Researcher: The target is the DinI-like protein Z3305/ECs2939 of prophage CP-933V, from Escherichia coli O157:H7.

Target sequence: MRVEICIAKEKITKMPNGAVDALKEELTRRISKRYDDVEVIVKATSNDGLSVTRTADKDSAKTFVQETLKDTWESADEWFVR

Starting nanobody, numbered sequentially along the chain: QVQLVESGGGLVQAGGSLRLSCAASGFSFRPLEMGWYRQAPGKQRELVAAIITPGGTEYADFVEGRFTISRGNAKNTVYLQMNSLSVEDTAVYYCATQDLLSEDGGGFYWGQGTQVTVSS

The predicted pose of the binder on its target:
């Protein structure tokens, strides 16, 4: 499974150093509880986006990834210390 | 659709205190930024204070420890406690937010503003 998270460049520059890498690591950990061979990529882009590929059930996988990202972001104080 | 509702503005004597509130709704994620900006007549809109997810706060230099931004118990509520107010703090105060991810390109959203007037 490949997860690509595109975040607008101006938002990435607001995030503390190490926050992007920590988000990638925590998402990989949580998604790997349900899916095998998980690769999470976080990119600075011109537009926001989320895509899930290299899986047989893309709709269910994308829904799970979206909910997992939401919960992960909500709990950022648990996995990121400044 | 994202909506921001400010409250708590008004008229106060110099040295006094006010607490501004902003309730945000319509976000898919906890906002990357929730904050307060102000604009005095004839001036450009300027940052006052912001909470950055994850784990950060930012204050403008002119705040000098007088104001405190905080997140409320409600998911997308932010407060600005303003103490030791001076005439120079007179402005329209705007709540502002930015989503982590947005289908419409990650816009920056503004409230309607609340007037703060400090009398000497």
């Amino acid at each position: 499974m490949r997860v690509e998270i595109c975040i607008a460049k101006e938002k990435i520059t607001k995030m503390p150093n190490g926050a992007v890498d920590a988000l990638k690591e925590e998402l990989t950990r949580r998604i790997s509880k349900r899916y095998d061979d998980v690769e999470v990529i976080v990119k600075a882009t011109s537009n926001d986006g989320l895509s899930v590929t290299r899986t047989a059930d893309k709709d269910s996988a994308k829904t799970f990834v979206q909910e997992t990202l939401k919960d992960t972001w909500e709990s950022a104080d648990e996995w990121f210390v400044r | 659709q994202v909506q921001l509702v400010e409250s708590g503005g008004g008229l106060v004597q110099a040295g006094g205190s006010l607490r501004l509130s902003c309730a945000a709704s319509g976000f898919s994620f906890r906002p990357l930024e929730m904050g307060w900006y102000r604009q005095a007549p004839g001036k450009q809109r300027e940052l006052v204070a912001a909470i950055i997810t994850p784990g950060g706060t930012e204050y403008a230099d002119f705040v000098e420890g007088r104001f405190t931004i905080s997140r409320g118990n409600a998911k997308n509520t932010v407060y600005l406690q303003m103490n030791s107010l001076s005439v120079e703090d007179t402005a329209v105060y705007y709540c502002a937010t930015q989503d982590l991810l947005s289908e419409d390109g990650g816009g920056f959203y503004w409230g309607q503003g609340t007037q703060v007037t400090v009398s000497s």

Modeller: Every structure and effect on binding here is a computed prediction, not a measurement.

Researcher: The first design makes S28D, L32D and L101T in the binder. Ser28 grazes target Lys70, Leu32 rests on target Lys11 and Trp73, and Leu101 on target Ile5 and Asp48. What happens?

Modeller: A large predicted loss, with no reliable placement of the binder. Making both leucines polar probably removes useful packing, though the mutations' effects cannot be separated.

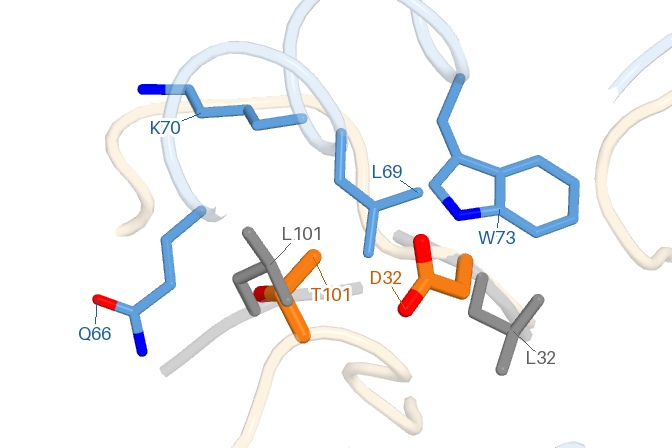
L101T and L32D near target Gln66, Leu69, Lys70 and Trp73, with the old binder overlaid on the new pose, old side chains gray, new ones orange and target residues blue. The close-ups each come from a single predicted structure, whose polar contacts are dashed; the discussion ignores those that don't recur across predictions.

Researcher: Again from the start, what about S28T and F29Y in CDR1? Ser28 skims target Lys70, and Phe29 lies against target Leu69 and Lys70.

Modeller: The modelled interface improves, making this the current lead. Both positions keep their contacts, while binder Lys75 loses its salt bridge to target Glu74, so the contacts leave the gain unexplained.

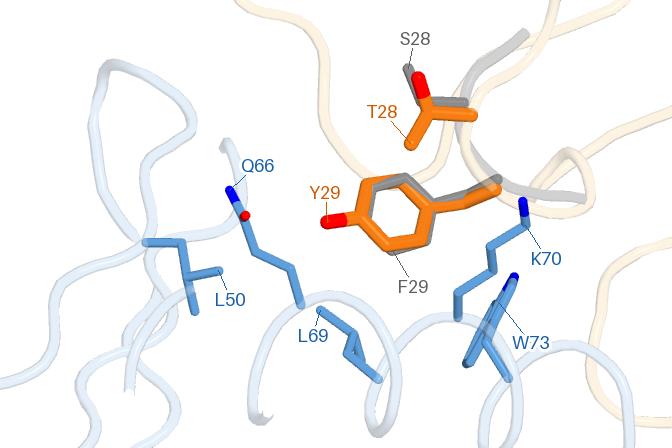
F29Y and S28T with target Gln66, Leu69 and Lys70.

Researcher: And L101I in CDR3, where the leucine now touches target Ile5, Ile7 and Asp48?

Modeller: The prediction is essentially unchanged, so Leu101 stays. Isoleucine retains only the Asp48 contact, and binder Lys75 regains its salt bridge. A similar hydrophobic side chain seems tolerated.

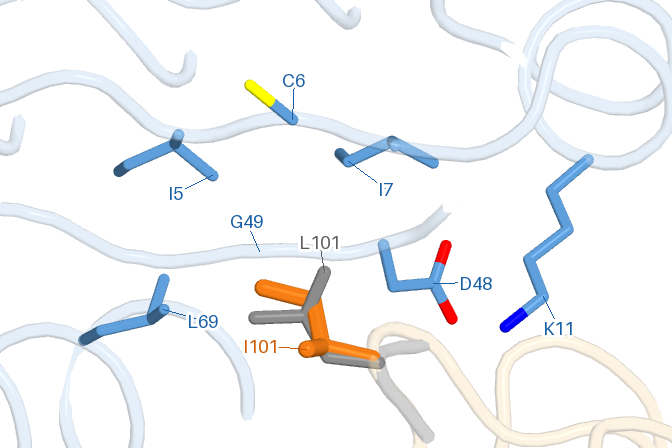
L101I with target Ile5, Ile7 and Asp48.

Researcher: Next come R30M, S102H and F108W. Arg30 contacts and hydrogen-bonds to target Trp73 and Glu74, Ser102 has a backbone hydrogen bond with target Asp48, and Phe108 brushes target Lys14.

Modeller: The modelled interface deteriorates. His102 and Trp108 preserve the old contacts, but Met30 settles on target Leu69, Lys70 and Trp73, while binder Tyr29 leaves Leu69 and Lys70. Methionine may displace its neighbour, though this design does not isolate it.

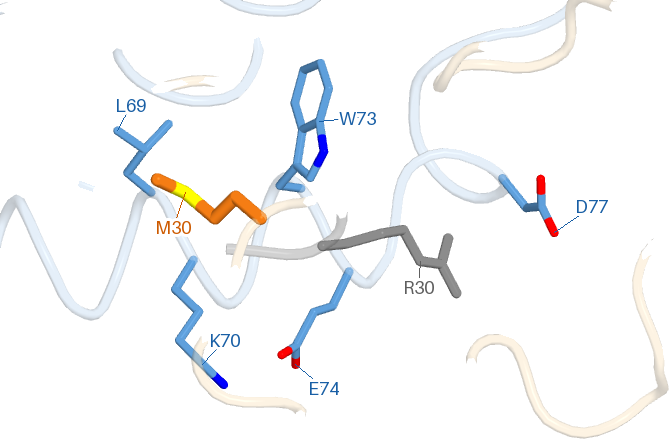
R30M with target Leu69, Lys70, Trp73 and Glu74.

Researcher: How do L100S and S102Y fare? Leu100 leans on target Trp73 and has a backbone hydrogen bond with target Lys11; Ser102 has one with target Asp48.

Modeller: They bring a large predicted loss and an uncertain pose. Serine could keep the backbone bond, so lost hydrophobic contact or the tyrosine's bulk seems a likelier cause.

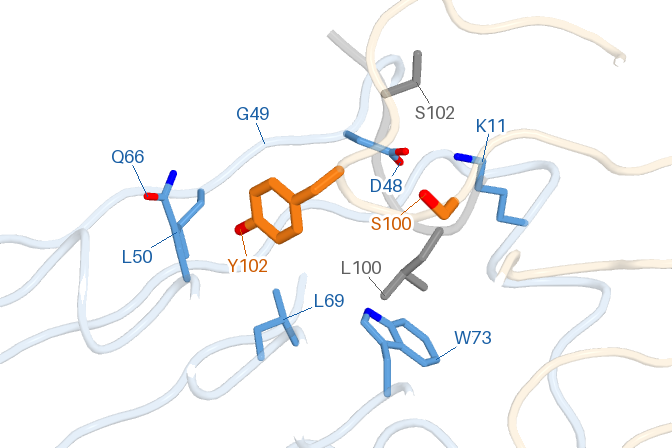
L100S and S102Y with target Lys11, Asp48 and Trp73.

Researcher: What does P31W do alone? This CDR1 proline only grazes target Trp73.

Modeller: The modelled interface deteriorates sharply, leaving no dependable pose. Proline's restricted backbone may hold the loop in shape, or tryptophan may simply not fit.

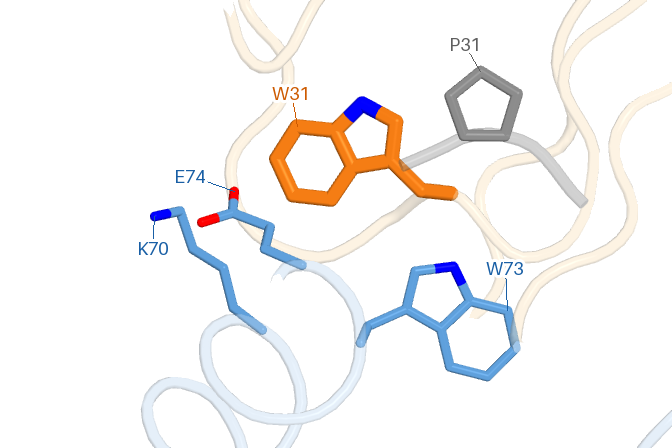
P31W with target Lys70, Trp73 and Glu74.

Researcher: Now G55H, Q98W and L100W. Gly55 in CDR2 skims target Asp77 and Arg82, Gln98 touches target Lys11 and hydrogen-bonds to target Lys14, and Leu100 meets target Lys11 and Trp73.

Modeller: The predicted loss is large, and the binder's position is unresolved. Three bigger side chains could crowd the interface, but none can be singled out.

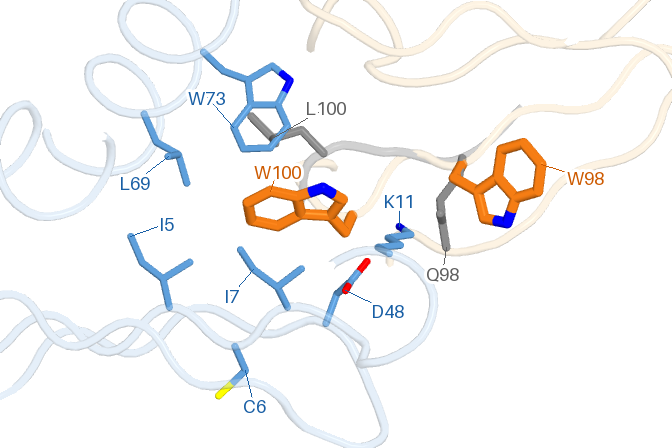
L100W and Q98W near target Lys11, Asp48 and Trp73, with the old binder overlaid on the new pose.

Researcher: What about L32P, T53F and S102K? Leu32 touches target Lys11 and Trp73, Thr53 in CDR2 shares that tryptophan, and Ser102 has its backbone bond with target Asp48.

Modeller: A large predicted loss, without a trustworthy pose. Proline might distort CDR1 and phenylalanine might crowd Trp73, although the lysine could contribute too.

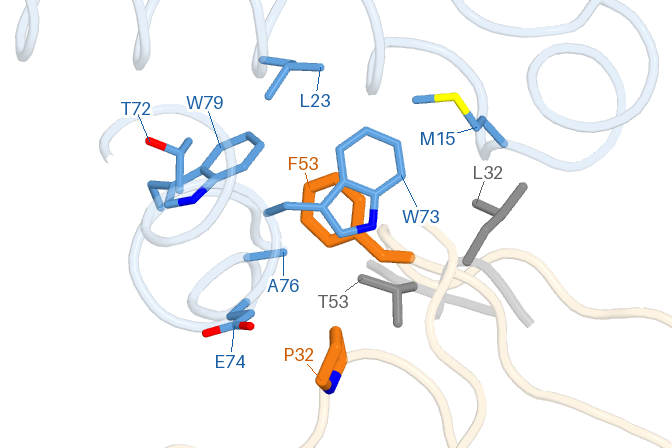
T53F and L32P with target Met15, Trp73 and Trp79.

Researcher: Then E33W and P54T. Glu33 forms a salt bridge with target Lys14, and Pro54 in CDR2 nestles among target Pro16, Ala19, Trp73 and Phe80.

Modeller: The modelled interface deteriorates greatly. The binder sits differently, with Trp33 on target Pro16 and Ala19, and Thr54 on target Trp79 and Phe80. The tryptophan occupies part of proline's former hydrophobic patch, so either mutation could drive the shift.

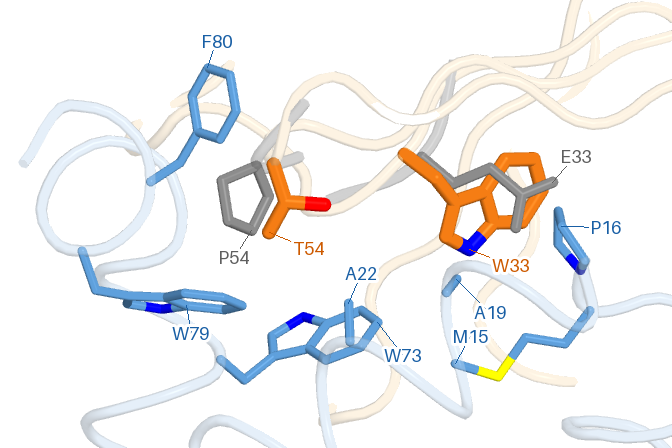
P54T and E33W near target Pro16, Ala19, Trp79 and Phe80, with the old binder overlaid on the new pose.

Researcher: And R30H alone, replacing the arginine that hydrogen-bonds to target Trp73 and Glu74?

Modeller: That gives a large predicted loss, with no pose firm enough to read contacts from. A rigid ring close to the backbone may fit this part of CDR1 poorly.

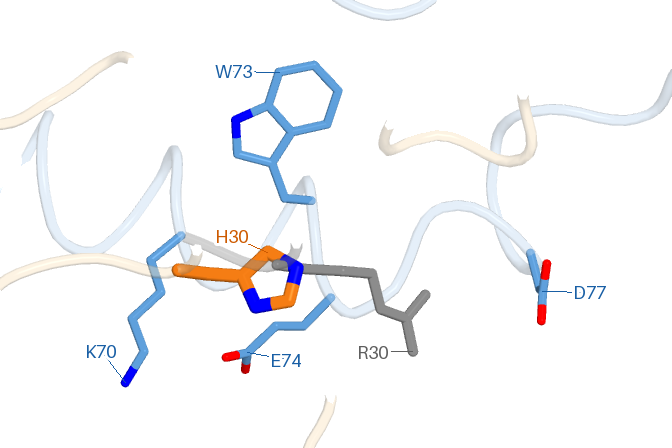
R30H with target Lys70, Trp73 and Glu74.

Researcher: What follows from Y29F and D99E? Tyr29 lies on target Leu69 and Lys70, and Asp99 in CDR3 has a backbone hydrogen bond with target Lys11.

Modeller: The modelled interface holds steady, and neither mutation is kept. Those contacts all persist, plausibly because they need neither the tyrosine hydroxyl nor a particular length of acidic side chain.

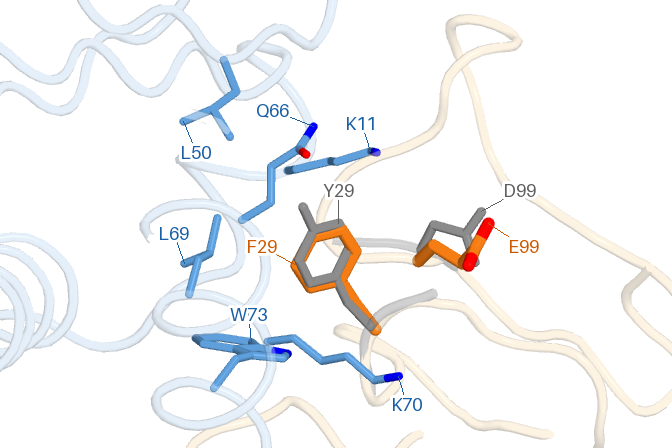
Y29F and D99E with target Lys11, Leu69 and Lys70.

Researcher: Y29L puts an aliphatic side chain in place of that ring on target Leu69 and Lys70. What is the result?

Modeller: Little predicted change, so Tyr29 remains. Leu29 touches target Lys70 and Trp73, while binder Gln98 loses its hydrogen bond to target Lys14. Position 29 appears to accept several largely hydrophobic shapes.

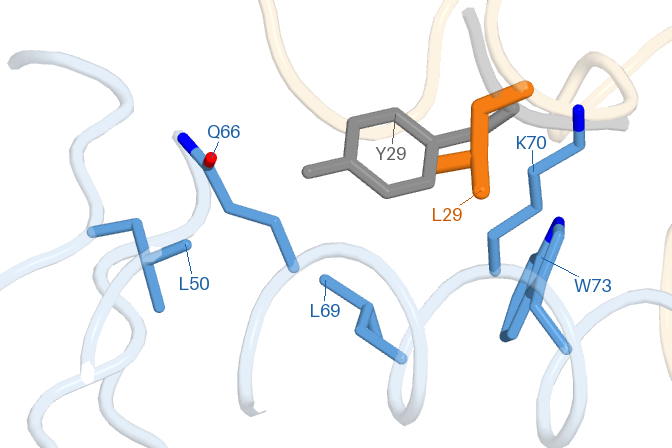
Y29L with target Leu69, Lys70 and Trp73.

Researcher: How about L101F with S102Y? Leu101 contacts target Ile5, Ile7 and Asp48, and Ser102 shares a backbone bond with that aspartate.

Modeller: A large predicted loss. Phe101 leaves Ile7 and extends to target Gly49 and Leu50, while Tyr102 lies against target Lys11 and Asp48. Binder Asp99 gains a salt bridge to Lys11 but approaches the like-charged Asp48, and binder Arg30 and Gln98 lose hydrogen bonds. Those costs may outweigh the added packing.

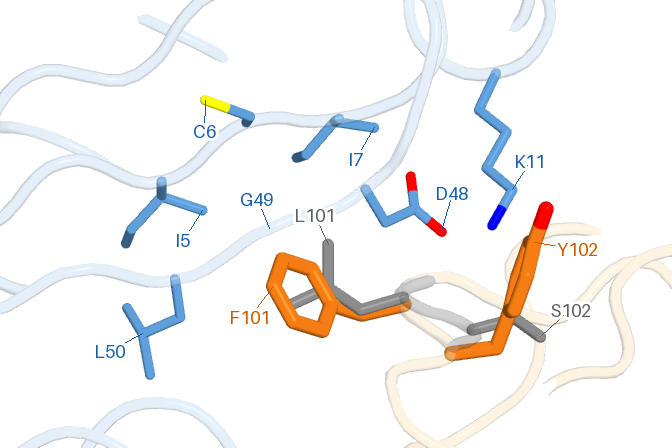
L101F and S102Y with target Ile5, Lys11, Asp48 and Leu50.

Researcher: Next are R30G, L32W and G107S. Arg30 engages target Trp73 and Glu74, Leu32 touches target Lys11 and Trp73, and Gly107 in CDR3 has no consistent target contact.

Modeller: A predicted gain, and all three join the current lead. Gly30 only skims the target and Ser107 makes no stable contact, but Trp32 adds target Lys14 and Met15. Binder Tyr29 trades target Lys70 for Leu50 and Gln66, and binder Glu33 loses its salt bridge. Glycine may let CDR1 resettle while tryptophan covers the lysines' hydrocarbon stems, though no mutation can take sole credit.

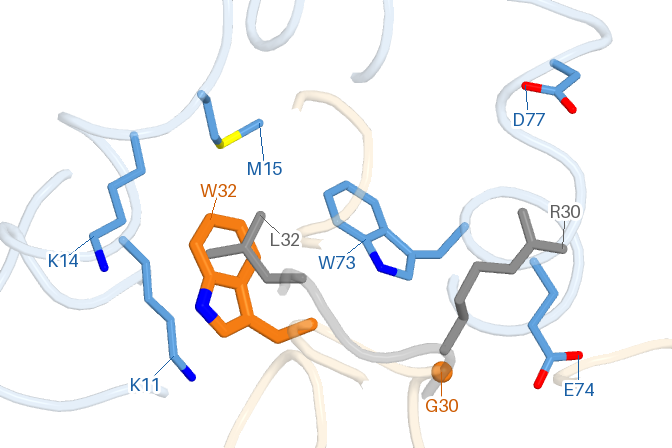
L32W and R30G with target Lys11, Lys14, Met15 and Trp73.

Researcher: What of E33Y, given that this CDR1 glutamate now has no regular partner on the target?

Modeller: The modelled interface improves, and the mutation is carried forward. Tyr33 has no regular partner either. Binder Phe27 gains a backbone hydrogen bond with target Lys70, and binder Tyr29 a hydrogen bond to target Gln66, although binder Trp32 leaves target Met15 and Trp73. The benefit is probably indirect, through the loop's position.

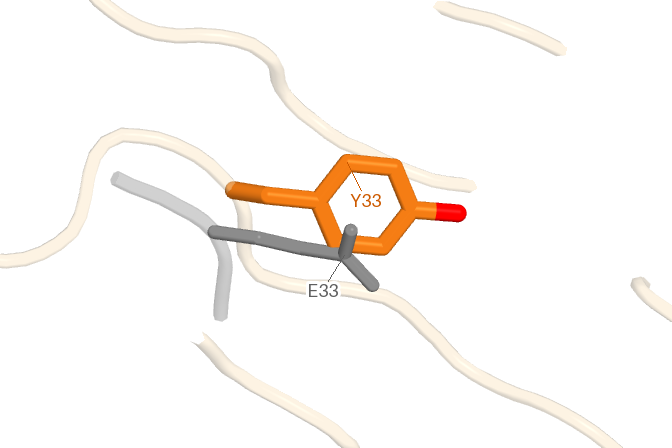
E33Y, with no target residue near enough to be drawn.

Researcher: And Y29F in this setting? Tyr29 now sits against target Leu50, Gln66 and Leu69, with that hydrogen bond to Gln66.

Modeller: The prediction stays about level, so the current lead stands. Phe29 keeps the packing without the hydrogen bond, suggesting that the hydroxyl adds little.

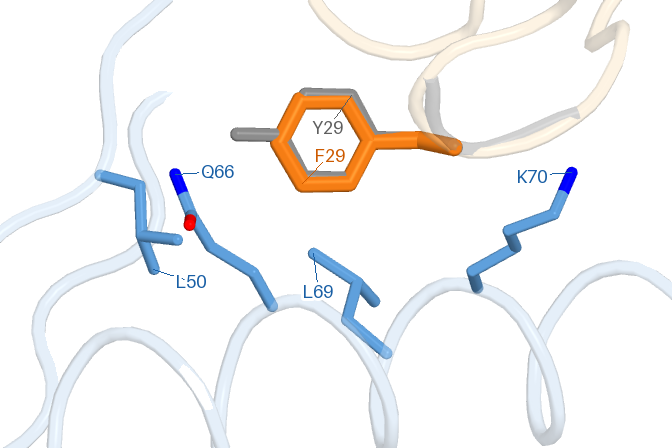
Y29F with target Leu50, Gln66 and Leu69.

Researcher: What happens with L101N, where leucine rests on target Ile5 and Asp48?

Modeller: The modelled interface deteriorates severely. Asn101 keeps Asp48 and hydrogen-bonds to the backbone of target Gly49, but leaves Ile5, and binder Phe27, Tyr29 and Pro31 lose hydrogen bonds. The new polar contact apparently cannot replace hydrophobic packing here.

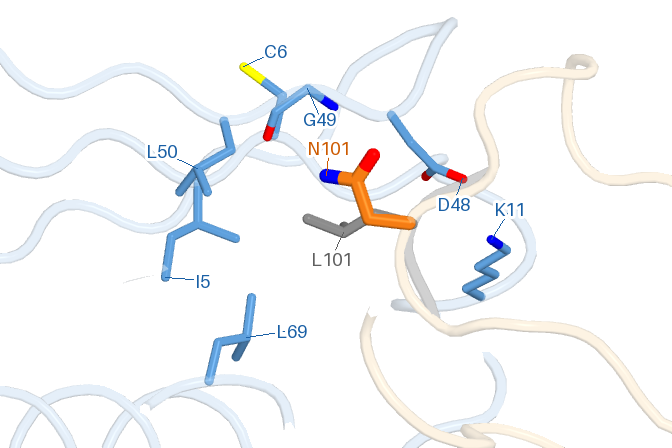
L101N with target Ile5, Asp48 and Gly49.

Researcher: And W32F with T53I? Trp32 lies along target Lys11 and Lys14, and Thr53 touches target Trp73.

Modeller: A predicted loss. Ile53 still meets Trp73, but Phe32 reaches only Lys11, and binder Glu58 loses a salt bridge to Lys14. The smaller ring may cover the lysines less well, although T53I could share the blame.

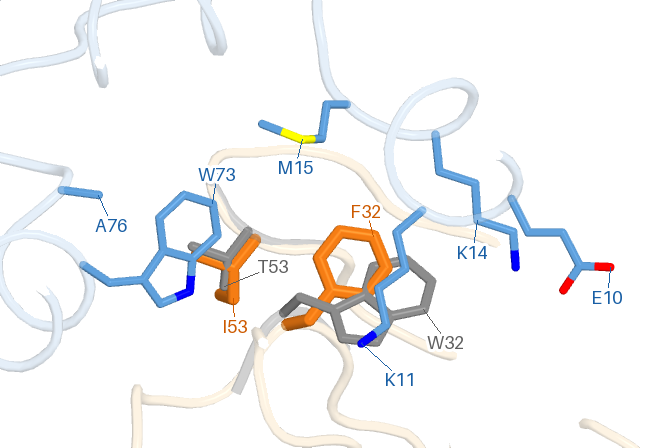
W32F and T53I with target Lys11, Lys14 and Trp73.

Researcher: Which design is best overall?

Modeller: The current lead, with S28T, F29Y, R30G, L32W, E33Y and G107S. It shows a large predicted gain over the start and a confidently modelled interface.

Its sequence: QVQLVESGGGLVQAGGSLRLSCAASGFTYGPWYMGWYRQAPGKQRELVAAIITPGGTEYADFVEGRFTISRGNAKNTVYLQMNSLSVEDTAVYYCATQDLLSEDGGSFYWGQGTQVTVSS

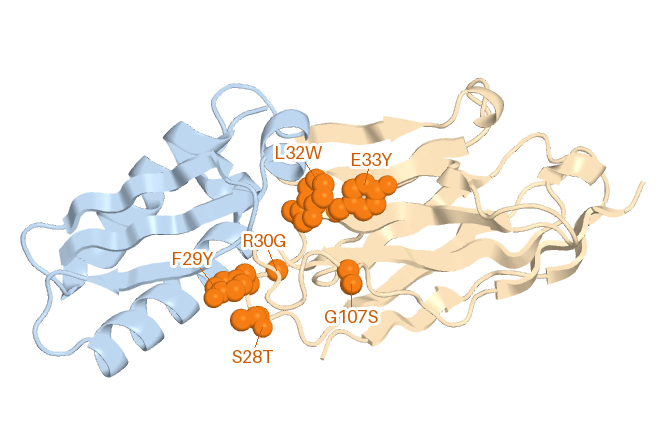
The whole final complex, with the target pale blue, the binder pale orange and side chains that differ from the start as orange spheres.

Researcher: So what does this target want from a binder?

Modeller: In CDR1, the predictions favor a largely hydrophobic side chain at position 29, where tyrosine or phenylalanine meets target Leu50, Gln66 and Leu69. They also favor Trp32 across target Lys11 and Lys14, in combination with Gly30, and Tyr33, which seems to help indirectly. Binder Phe27 and Pro31 supply backbone hydrogen bonds.

In CDR2, the favored design keeps compact Pro54 among target Pro16, Ala19, Trp73 and Phe80, Thr53 against that tryptophan, and acidic Glu58 paired with target Lys14. In CDR3, Asp99, Leu100 and Ser102 make backbone hydrogen bonds with target Lys11 or Asp48. Leu100 also covers target Trp73, and binder position 101 does best with leucine or isoleucine.

The predictions argue most directly against binder His30, Trp31 and Asn101. Designs that replace Pro54 or Leu100, or enlarge Ser102, also fare worse, but always carry other mutations, so those warnings are less certain.